The starting design is an antibody Fv modelled against an iron-only hydrogenase system regulator from Halobacteroidaceae, possibly a single domain of that protein.

Target sequence: MANNENAIVALQLDERGDFAPDMQKILTKYGDNIKTRIGLHNYSDDQGLILLQFSGQSNSLAEFKAEVNNINSLSYKAMNLSFH

Starting design: VH: DVQLQESGPSLVKPSQTLSLTCSVTGDSITSGAWSWIRKFPGNRLEYMGFVYYTGNKKYNPSLKSRISITRDTSKNQYYLDLNSVTTEDTATYYCANHYLDYWGQGTLVTVSA VL: DIVLTQSPATLSVTPGNSVSLSCRASQSTDFLLHWYQQKSHESPRLLIKYVDELASGIPSRFSGSGSGTDFTLSINSVETEDFGMYFCQQLAKYPYTFGGGTKLEIK

In silico complex, binder last:
């Protein structure tokens, strides 16, 4: 079975704003997996950054990544936290 | 449960617009994302694009100047328009939900003079 | 675009034997890779999600493995209903490209 995974996910949204409701819907859908959410204002002049602590079965993270990939102007970087 | 059905012409002339309808039953098109995929002769599959439940769309860059995906939520239908077709657009066209676990049966569209 | 290369193009097998189908990506897919089966005159059917998760209703003789750029679909004890085309698809980078397919046929 898939292993439970912990990850740090950075979500970057460019400043178009058209897809902010789509992003919020995704974050709500995965609310049980998102243990911490930190907004970083002014990370870059034209971009917003949100850091997430994501926890769940390994397919949960993959599903989340795929949903993010569907959104124009939204991108992710993820670091799995496997301390062993 | 969820069923998708493609409809539209089976023959389109070069330079015309190919227009297809996908009728969805068993789910609302406002609750997910809905895709068009095509399969060319020789078994090559191409993801064409999708419409998200908010109305937002994403198109394959190879088609972006020619493709339009729209929807009519009152009819629970979504549509493909592909402009300026050539014989290279001859393919079987499928509608499918975004996760590709529900597909229509496919419709062969031939582009020929 | 991410290019998916499937091999072999055709695989002949006697029912009861086991097989493995390869899908190799031109860059990492971050585990965002699916497998589909398409039998003659049918629509594609989702078999495996995210490298190794069986889709609903798919027999346990199907399994997936791999990581990075190298992925495998395995069929343990092939049955006659398994013959047809098999495609991989990546969802890591739009457009969500498919591999060229492997035809599984009776030996």
């Amino acid at each position: 079975m898939a292993n439970n995974e912990n990850a740090i996910v950075a979500l970057q949204l460019d400043e178009r704003g058209d897809f902010a409701p789509d992003m919020q819907k995704i974050l709500t859908k995965y609310g049980d997996n998102i243990k911490t959410r930190i907004g970083l204002h002014n990370y870059s002049d034209d971009q917003g950054l949100i850091l997430l602590q994501f926890s769940g079965q390994s397919n949960s993270l993959a599903e989340f990544k795929a949903e993010v990939n569907n959104i124009n102007s939204l991108s992710y970087k993820a670091m799995n936290l496997s301390f062993h | 449960d969820v069923q998708l059905q493609e409809s539209g012409p089976s023959l389109v002339k070069p330079s015309q617009t190919l227009s297809l309808t996908c009728s969805v039953t068993g789910d609302s098109i406002t609750s997910g994302a809905w895709s068009w995929i095509r399969k060319f002769p020789g078994n090559r599959l191409e993801y064409m694009g999708f419409v998200y439940y908010t109305g937002n769309k994403k198109y394959n860059p190879s088609l972006k100047s020619r493709i339009s995906i729209t929807r009519d939520t009152s009819k629970n239908q979504y549509y493909l328009d592909l402009n300026s077709v050539t014989t290279e657009d001859t393919a079987t066209y499928y509608c499918a939900n975004h996760y590709l676990d529900y597909w229509g049966q496919g419709t062969l569209v031939t582009v020929s003079a | 675009d991410i290019v998916l290369t499937q091999s072999p193009a055709t695989l002949s097998v006697t029912p009861g034997n086991s097989v493995s189908l390869s899908c190799r990506a031109s860059q990492s897919t971050d585990f965002l890779l699916h497998w589909y089966q398409q039998k003659s005159h049918e629509s594609p059917r989702l078999l495996i999600k995210y490298v190794d998760e069986l889709a609903s209703g798919i027999p346990s003789r199907f399994s997936g493995s791999g990581s990075g750029t190298d992925f495998t679909l395995s069929i343990n004890s092939v049955e006659t209903e398994d013959f047809g085309m098999y495609f991989c698809q990546q969802l890591a980078k739009y457009p969500y490209t498919f591999g060229g397919g492997t035809k599984l046929e009776i030996k």

Every structure and binding outcome here comes from prediction, and nothing has been measured. Residues are numbered sequentially along each chain. HC and LC mark the binder's heavy and light chains, and residues without either label belong to the target.

The Fv lies across two target helices. On one, HC Y52, T54 and N56 gather around D22, HC Y53 rests against K25, and HC Y99 reaches K29. Along the other, LC D30, L32 and Y50 cover the stretch from A62 to A66. The chains meet at the end of this second helix, where HC K58 and H98 and LC L91, A92 and Y96 form hydrogen bonds with N69 and N70. Each variant is built on the best design so far, called the parent sequence.

## Variant 1: HC Y53F/LC L32N

HC Y53, which leans on K25, loses its hydroxyl, and LC L32, which covers A62, K65 and A66, becomes a polar asparagine. The predicted binding outlook is strongly negative. No reliable complex emerges. An amide probably suits the two alanines poorly, although this pair cannot separate the substitutions.

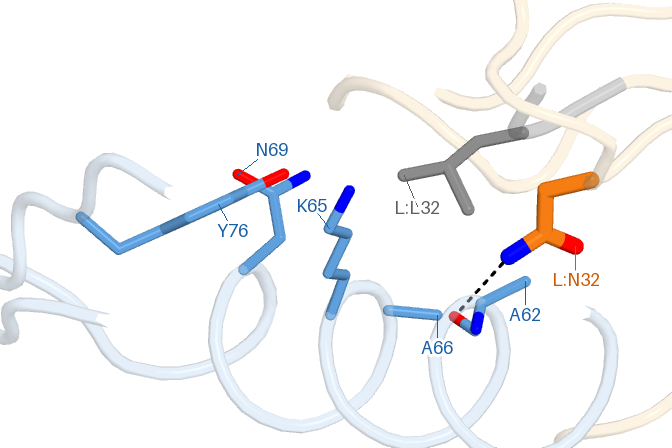
LC L32N beside target A62, K65 and A66, with the old side chain gray, the new one orange and target residues blue. These views use one predicted model apiece and draw its polar contacts as dashes; the text counts only contacts that most of the models share.

## Variant 2: HC Y52S/LC L32F

Serine replaces the HC Y52 ring that touches D22 and I71, while phenylalanine replaces LC L32 over A62, K65 and A66. This binder is expected to bind far less avidly than the parent sequence. Its placement becomes uncertain. Serine may leave a gap, phenylalanine may crowd the helix, or both.

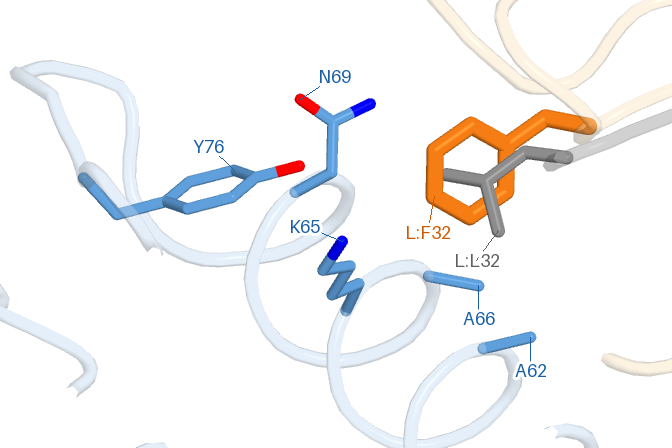
LC L32F with target A62, K65, A66, N69 and Y76.

## Variant 3: HC Y52A/Y53F

These substitutions remove the HC Y52 ring from D22 and I71 and the hydroxyl from HC Y53, the neighbour of K25. The model says they greatly weaken the interface. It finds no dependable docking arrangement. Losing a whole ring is the larger change and the likelier cause.

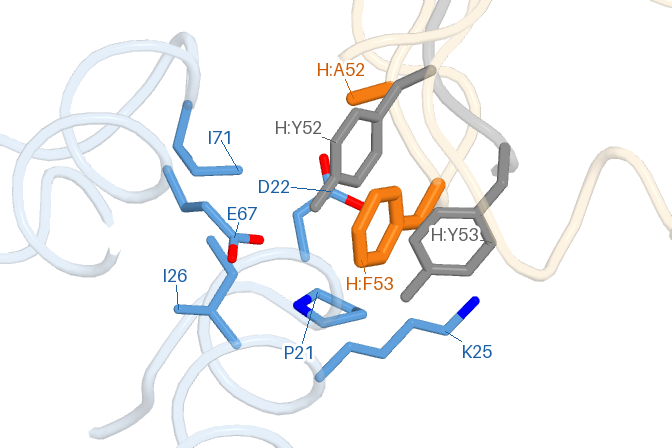
HC Y52A/Y53F with target D22, K25, I26, E67 and I71.

## Variant 4: HC K58R

HC K58 hydrogen-bonds to the N69 backbone and lies against N72. With arginine engineered in, the target is predicted to find the binder a tighter partner. HC R58 keeps both contacts and adds a hydrogen bond to the N70 backbone. The charge is unchanged, so the gain probably comes from the guanidinium group, whose several donors can span the carbonyls exposed at a helix end. HC K58R joins the parent sequence.

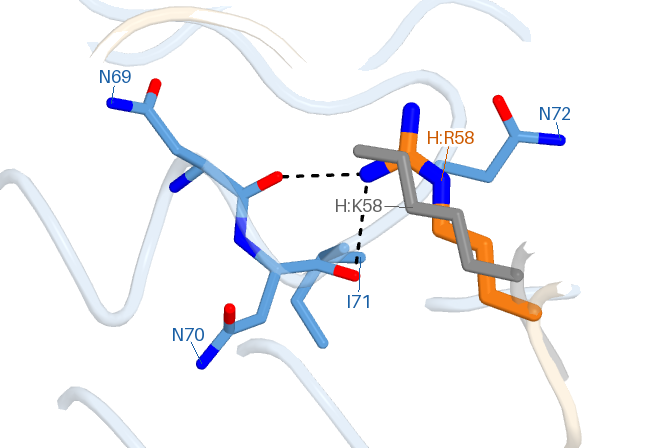
HC K58R with target N69, N70, I71 and N72.

## Variant 5: HC Y99F/LC D30Y

HC Y99 hydrogen-bonds to K29 and E67, and LC D30 makes a salt bridge with K65 and a hydrogen bond with Y76. After their change to phenylalanine and tyrosine, predicted engagement of the target wanes sharply. The model cannot settle on a complex. Both a hydroxyl and a charge pair are gone, and either loss could matter.

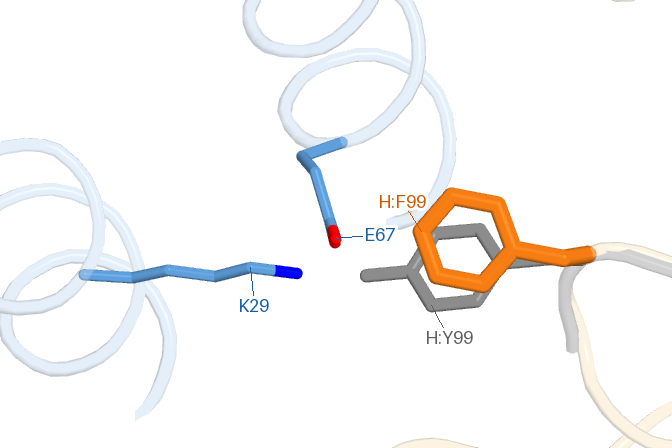
HC Y99F near target K29 and E67, with the variant laid onto the earlier design's pose.

## Variant 6: LC L32M

Methionine alone replaces LC L32 against A62, K65 and A66. The computed binding outlook is strongly negative. Even this conservative substitution leaves no trustworthy binding mode. Hydrophobicity appears insufficient here, and the site probably needs leucine's compact, branched shape. Sensitivity at this position could also account for variants 1 and 2.

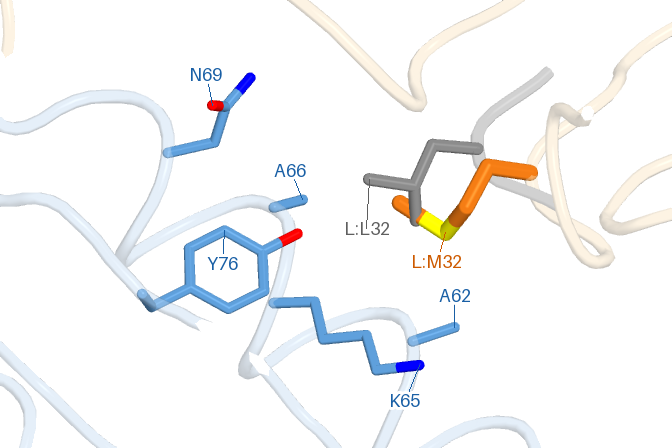
LC L32M with target A62, K65, A66, N69 and Y76.

## Variant 7: HC Y52F/LC D30G

HC Y52, now against N70 and I71, loses its hydroxyl, and LC D30 loses the side chain that holds K65 and Y76. The variant should, by prediction, bind much less avidly than the parent sequence. It has no well-defined position on the target. As in variant 5, the LC D30 carboxylate is missing, which makes it a suspect without proving the case.

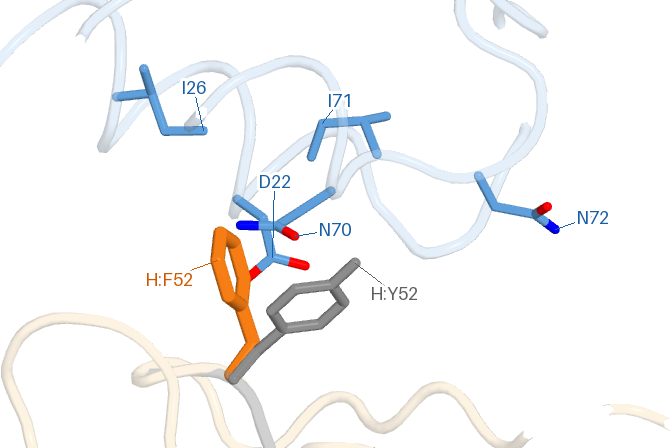
HC Y52F with target D22, I26, N70, I71 and N72.

## Variant 8: HC N56Y/LC Y96N

HC N56, hydrogen-bonded to D22, grows into tyrosine. LC Y96, which bonds to the N69 and N70 backbone and the N70 side chain, shrinks to asparagine. The model says this pair severely weakens the interface. No convincing complex forms. Asparagine probably cannot reach where the tyrosine hydroxyl did, and a ring may fit badly beside D22.

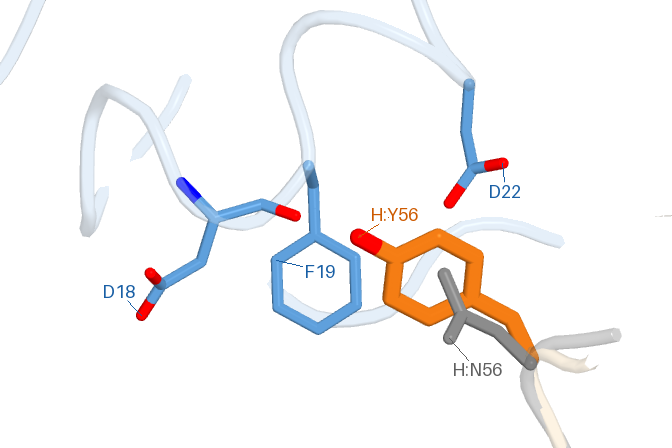
HC N56Y near target D18, F19 and D22, with the variant laid onto the earlier design's pose.

## Variant 9: HC R58K/LC A92G

HC R58, bonded to the N69 and N70 backbone, reverts to lysine, and LC A92, whose backbone bonds to N69, becomes glycine. With these in place, the target is expected to find the binder a looser partner. Glycine keeps its bond, but lysine gives up the one to N70. This mirrors variant 4 and probably explains the decline, though a more flexible LC loop may contribute.

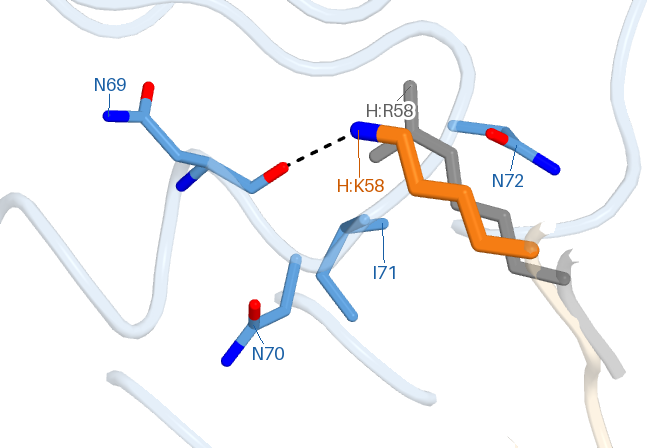
HC R58K with target N69, N70, I71 and N72.

## Variant 10: LC L32F/E53P

Phenylalanine again replaces LC L32 over A62, K65 and A66, while proline replaces LC E53, a hydrogen-bond partner of N59. Modelled engagement falls steeply. The Fv is no longer placed with any certainty. That fits a tight shape requirement at LC 32, but proline also removes the N59 bond and could distort its loop.

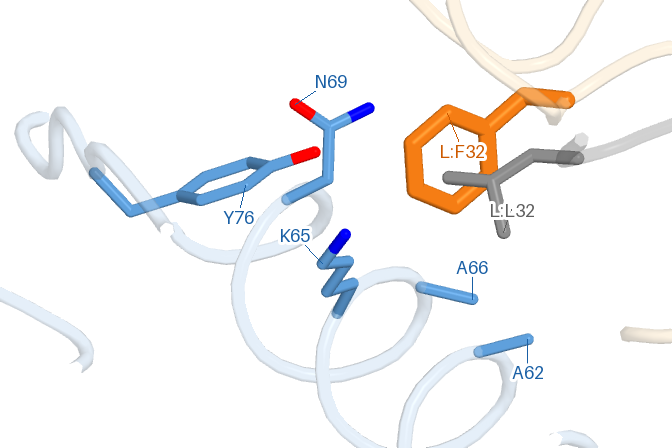
LC L32F with target A62, K65, A66, N69 and Y76.

## Variant 11: LC F31N/A92N

Asparagine replaces both LC F31, which has no lasting contact with the target, and LC A92, which bonds to N69 through its backbone. The predicted binding outlook is positive. LC N31 stays clear of the target and LC N92 keeps the same backbone bond, so these contacts do not explain the gain. Both substitutions enter the parent sequence, and neither can be credited alone.

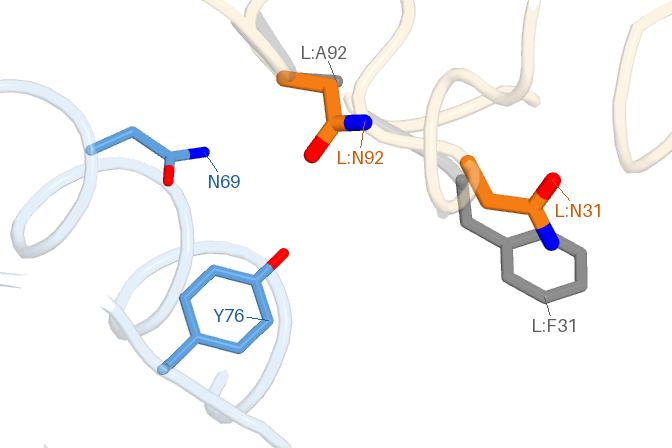
LC F31N/A92N with target N69 and Y76.

## Variant 12: HC Y52R/K57Q

In the current parent sequence, HC Y52 touches D22, N70 and I71 and hydrogen-bonds to E67, while HC K57 only grazes F19. With arginine and glutamine in their places, the binder is predicted to bind far less avidly. The complex is left unresolved. Despite the nearby acids, a flexible, charged side chain seems a poor stand-in for the ring, though HC K57Q may share responsibility.

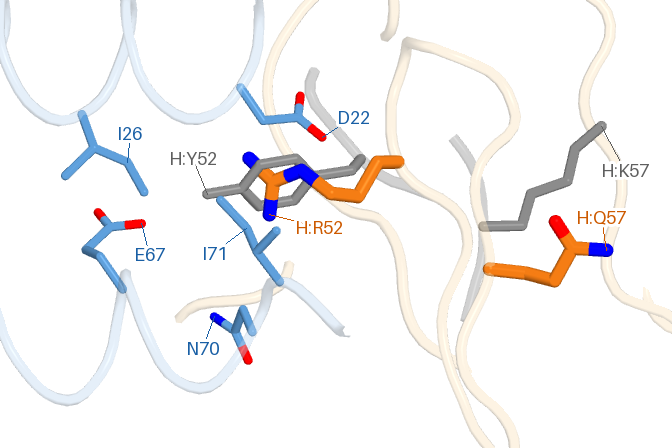
HC Y52R/K57Q with target D22, I26, E67, N70 and I71.

## Variant 13: HC Y53F

HC Y53, now resting on K25 and hydrogen-bonded to E67, becomes phenylalanine. The model says the interface stays about as strong. HC F53 loses the E67 bond, keeps K25 and also touches D22. The hydroxyl looks dispensable in this background, which points to the accompanying substitutions in variants 1 and 3. The parent sequence keeps tyrosine.

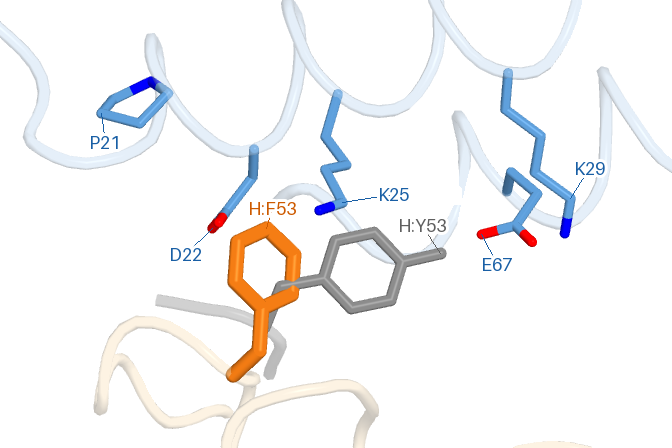
HC Y53F with target P21, D22, K25, K29 and E67.

## Variant 14: HC Y53Q

Glutamine replaces the same tyrosine between K25 and E67. The target is predicted to find this binder an essentially unchanged partner. HC Q53 still lies along K25, although neither it nor HC Y52 now bonds to E67. Apparently the position needs no ring, and those bonds add little. The substitution is not carried forward.

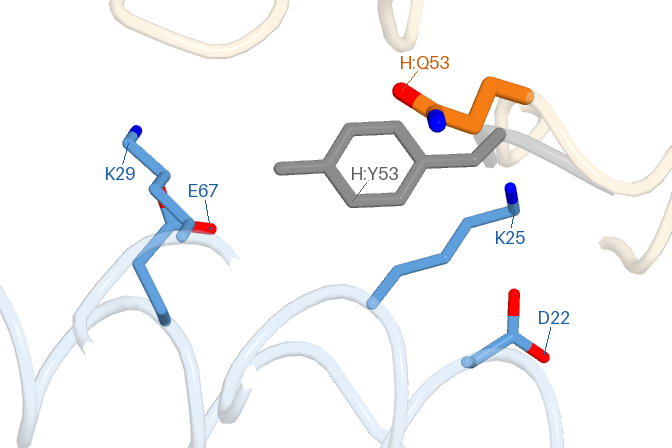
HC Y53Q with target D22, K25, K29 and E67.

## Variant 15: LC L32I/L91R

LC L32, against A62 and K65, becomes isoleucine, and LC L91, whose backbone bonds to N69, becomes arginine. Computed engagement drops heavily. No credible arrangement is found. Isoleucine branches closer to the backbone than leucine and may not fit, while arginine may disturb the loop that holds N69.

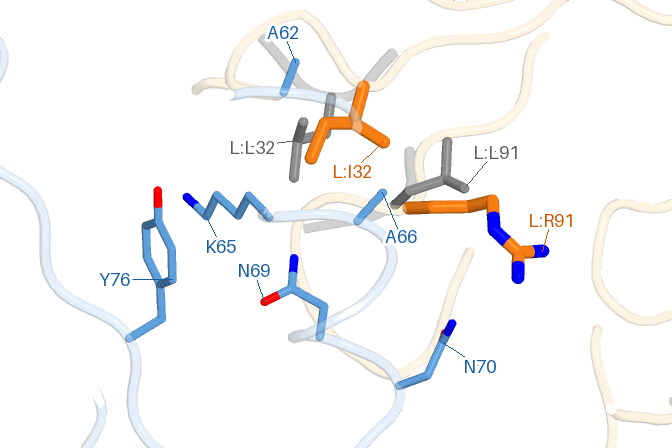
LC L32I/L91R with target A62, K65, A66, N69, N70 and Y76.

## Variant 16: HC Y52A/N56L

Alanine replaces HC Y52 among D22, E67, N70 and I71. Leucine replaces HC N56, which touches F19 and hydrogen-bonds to D22 and the D18 backbone. The modelled binding outlook is strongly negative. HC A52 makes no persistent contact, and HC L56 meets F19 and I71 but cannot make asparagine's side-chain hydrogen bonds. The added hydrophobic contact apparently fails to offset the missing ring and bonds.

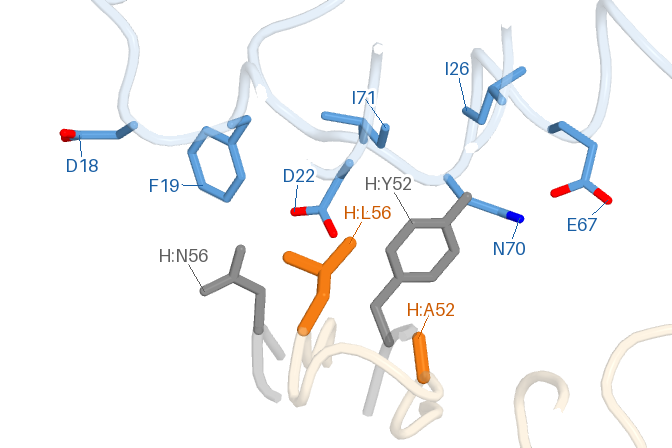
HC Y52A/N56L with target D18, F19, D22, E67, N70 and I71.

## Variant 17: HC Y52F/Y99L

HC Y52, against D22, N70 and I71, becomes phenylalanine, and HC Y99, bonded to K29, becomes leucine. Both tyrosines also hydrogen-bond to E67. This binder is expected to bind more avidly than the parent sequence. HC F52 sits among F19, D22, I26 and N70, while HC L99 has no stable target contact. HC Y53 gains contact with I26 and E67 and takes over the hydrogen bond to K29.

A nonpolar ring plausibly suits F19 and I26, with HC Y53 compensating for the lost tyrosine, but the two substitutions are not separated. Both are kept. Their tolerance of hydroxyl loss adds suspicion to the LC D30 substitutions in variants 5 and 7, although the backgrounds differ.

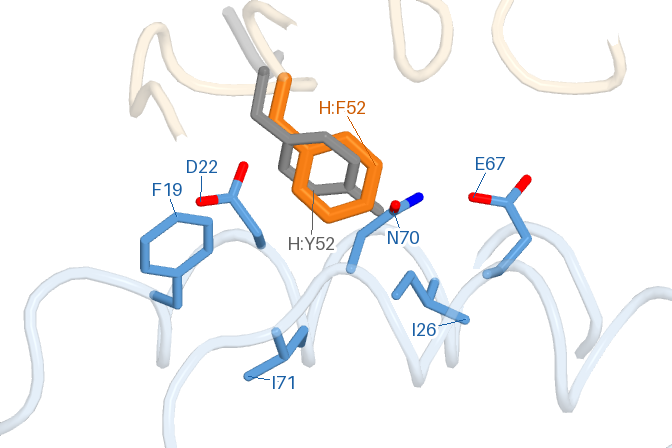
HC Y52F with target F19, D22, I26, E67, N70 and I71.

## The resulting design

Variant 17 is the best design overall, carrying HC Y52F/K58R/Y99L and LC F31N/A92N. Its interface is modelled with confidence, and its predicted binding is far better than that of the starting design.

Final design: VH: DVQLQESGPSLVKPSQTLSLTCSVTGDSITSGAWSWIRKFPGNRLEYMGFVFYTGNKRYNPSLKSRISITRDTSKNQYYLDLNSVTTEDTATYYCANHLLDYWGQGTLVTVSA VL: DIVLTQSPATLSVTPGNSVSLSCRASQSTDNLLHWYQQKSHESPRLLIKYVDELASGIPSRFSGSGSGTDFTLSINSVETEDFGMYFCQQLNKYPYTFGGGTKLEIK

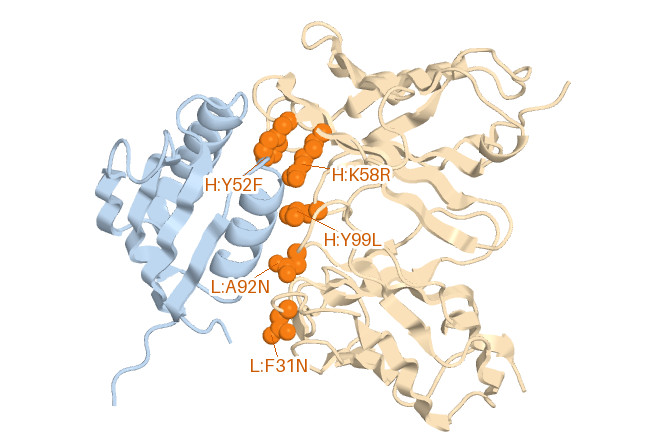
The whole final complex, with the target pale blue, the binder pale orange and side chains that differ from the start shown as orange spheres.

## What the target wants

The predictions favor a network of hydrogen bonds at the helix end formed by N69 and N70. Arginine at HC 58 is the only gain traced to a single substitution, and it works alongside the LC Y96 hydroxyl and the backbone of LC 91 and 92. Between the helices, they favor an aromatic ring at HC 52, which in the best design is phenylalanine against F19 and I26. Small polar residues, HC T54 and N56, serve D22.

On the LC side, the predictions favor leucine at LC 32 over A62 and K65, and aspartate at LC 30 for K65 and Y76, though the aspartate is never changed alone. The asparagines at LC 31 and 92 help as a pair for unclear reasons. There is more freedom at HC 53, where tyrosine, phenylalanine and glutamine perform similarly before the last substitutions, and HC 99 need not contact the target when HC Y53 covers K29 and E67.

The clearest thing to avoid is replacing LC L32, even with methionine. On evidence from paired substitutions, the predictions also disfavor small or charged residues at HC 52, loss of the LC D30 charge, proline at LC 53, arginine at LC 91, and removal of the hydrogen-bonding groups of HC N56 or LC Y96.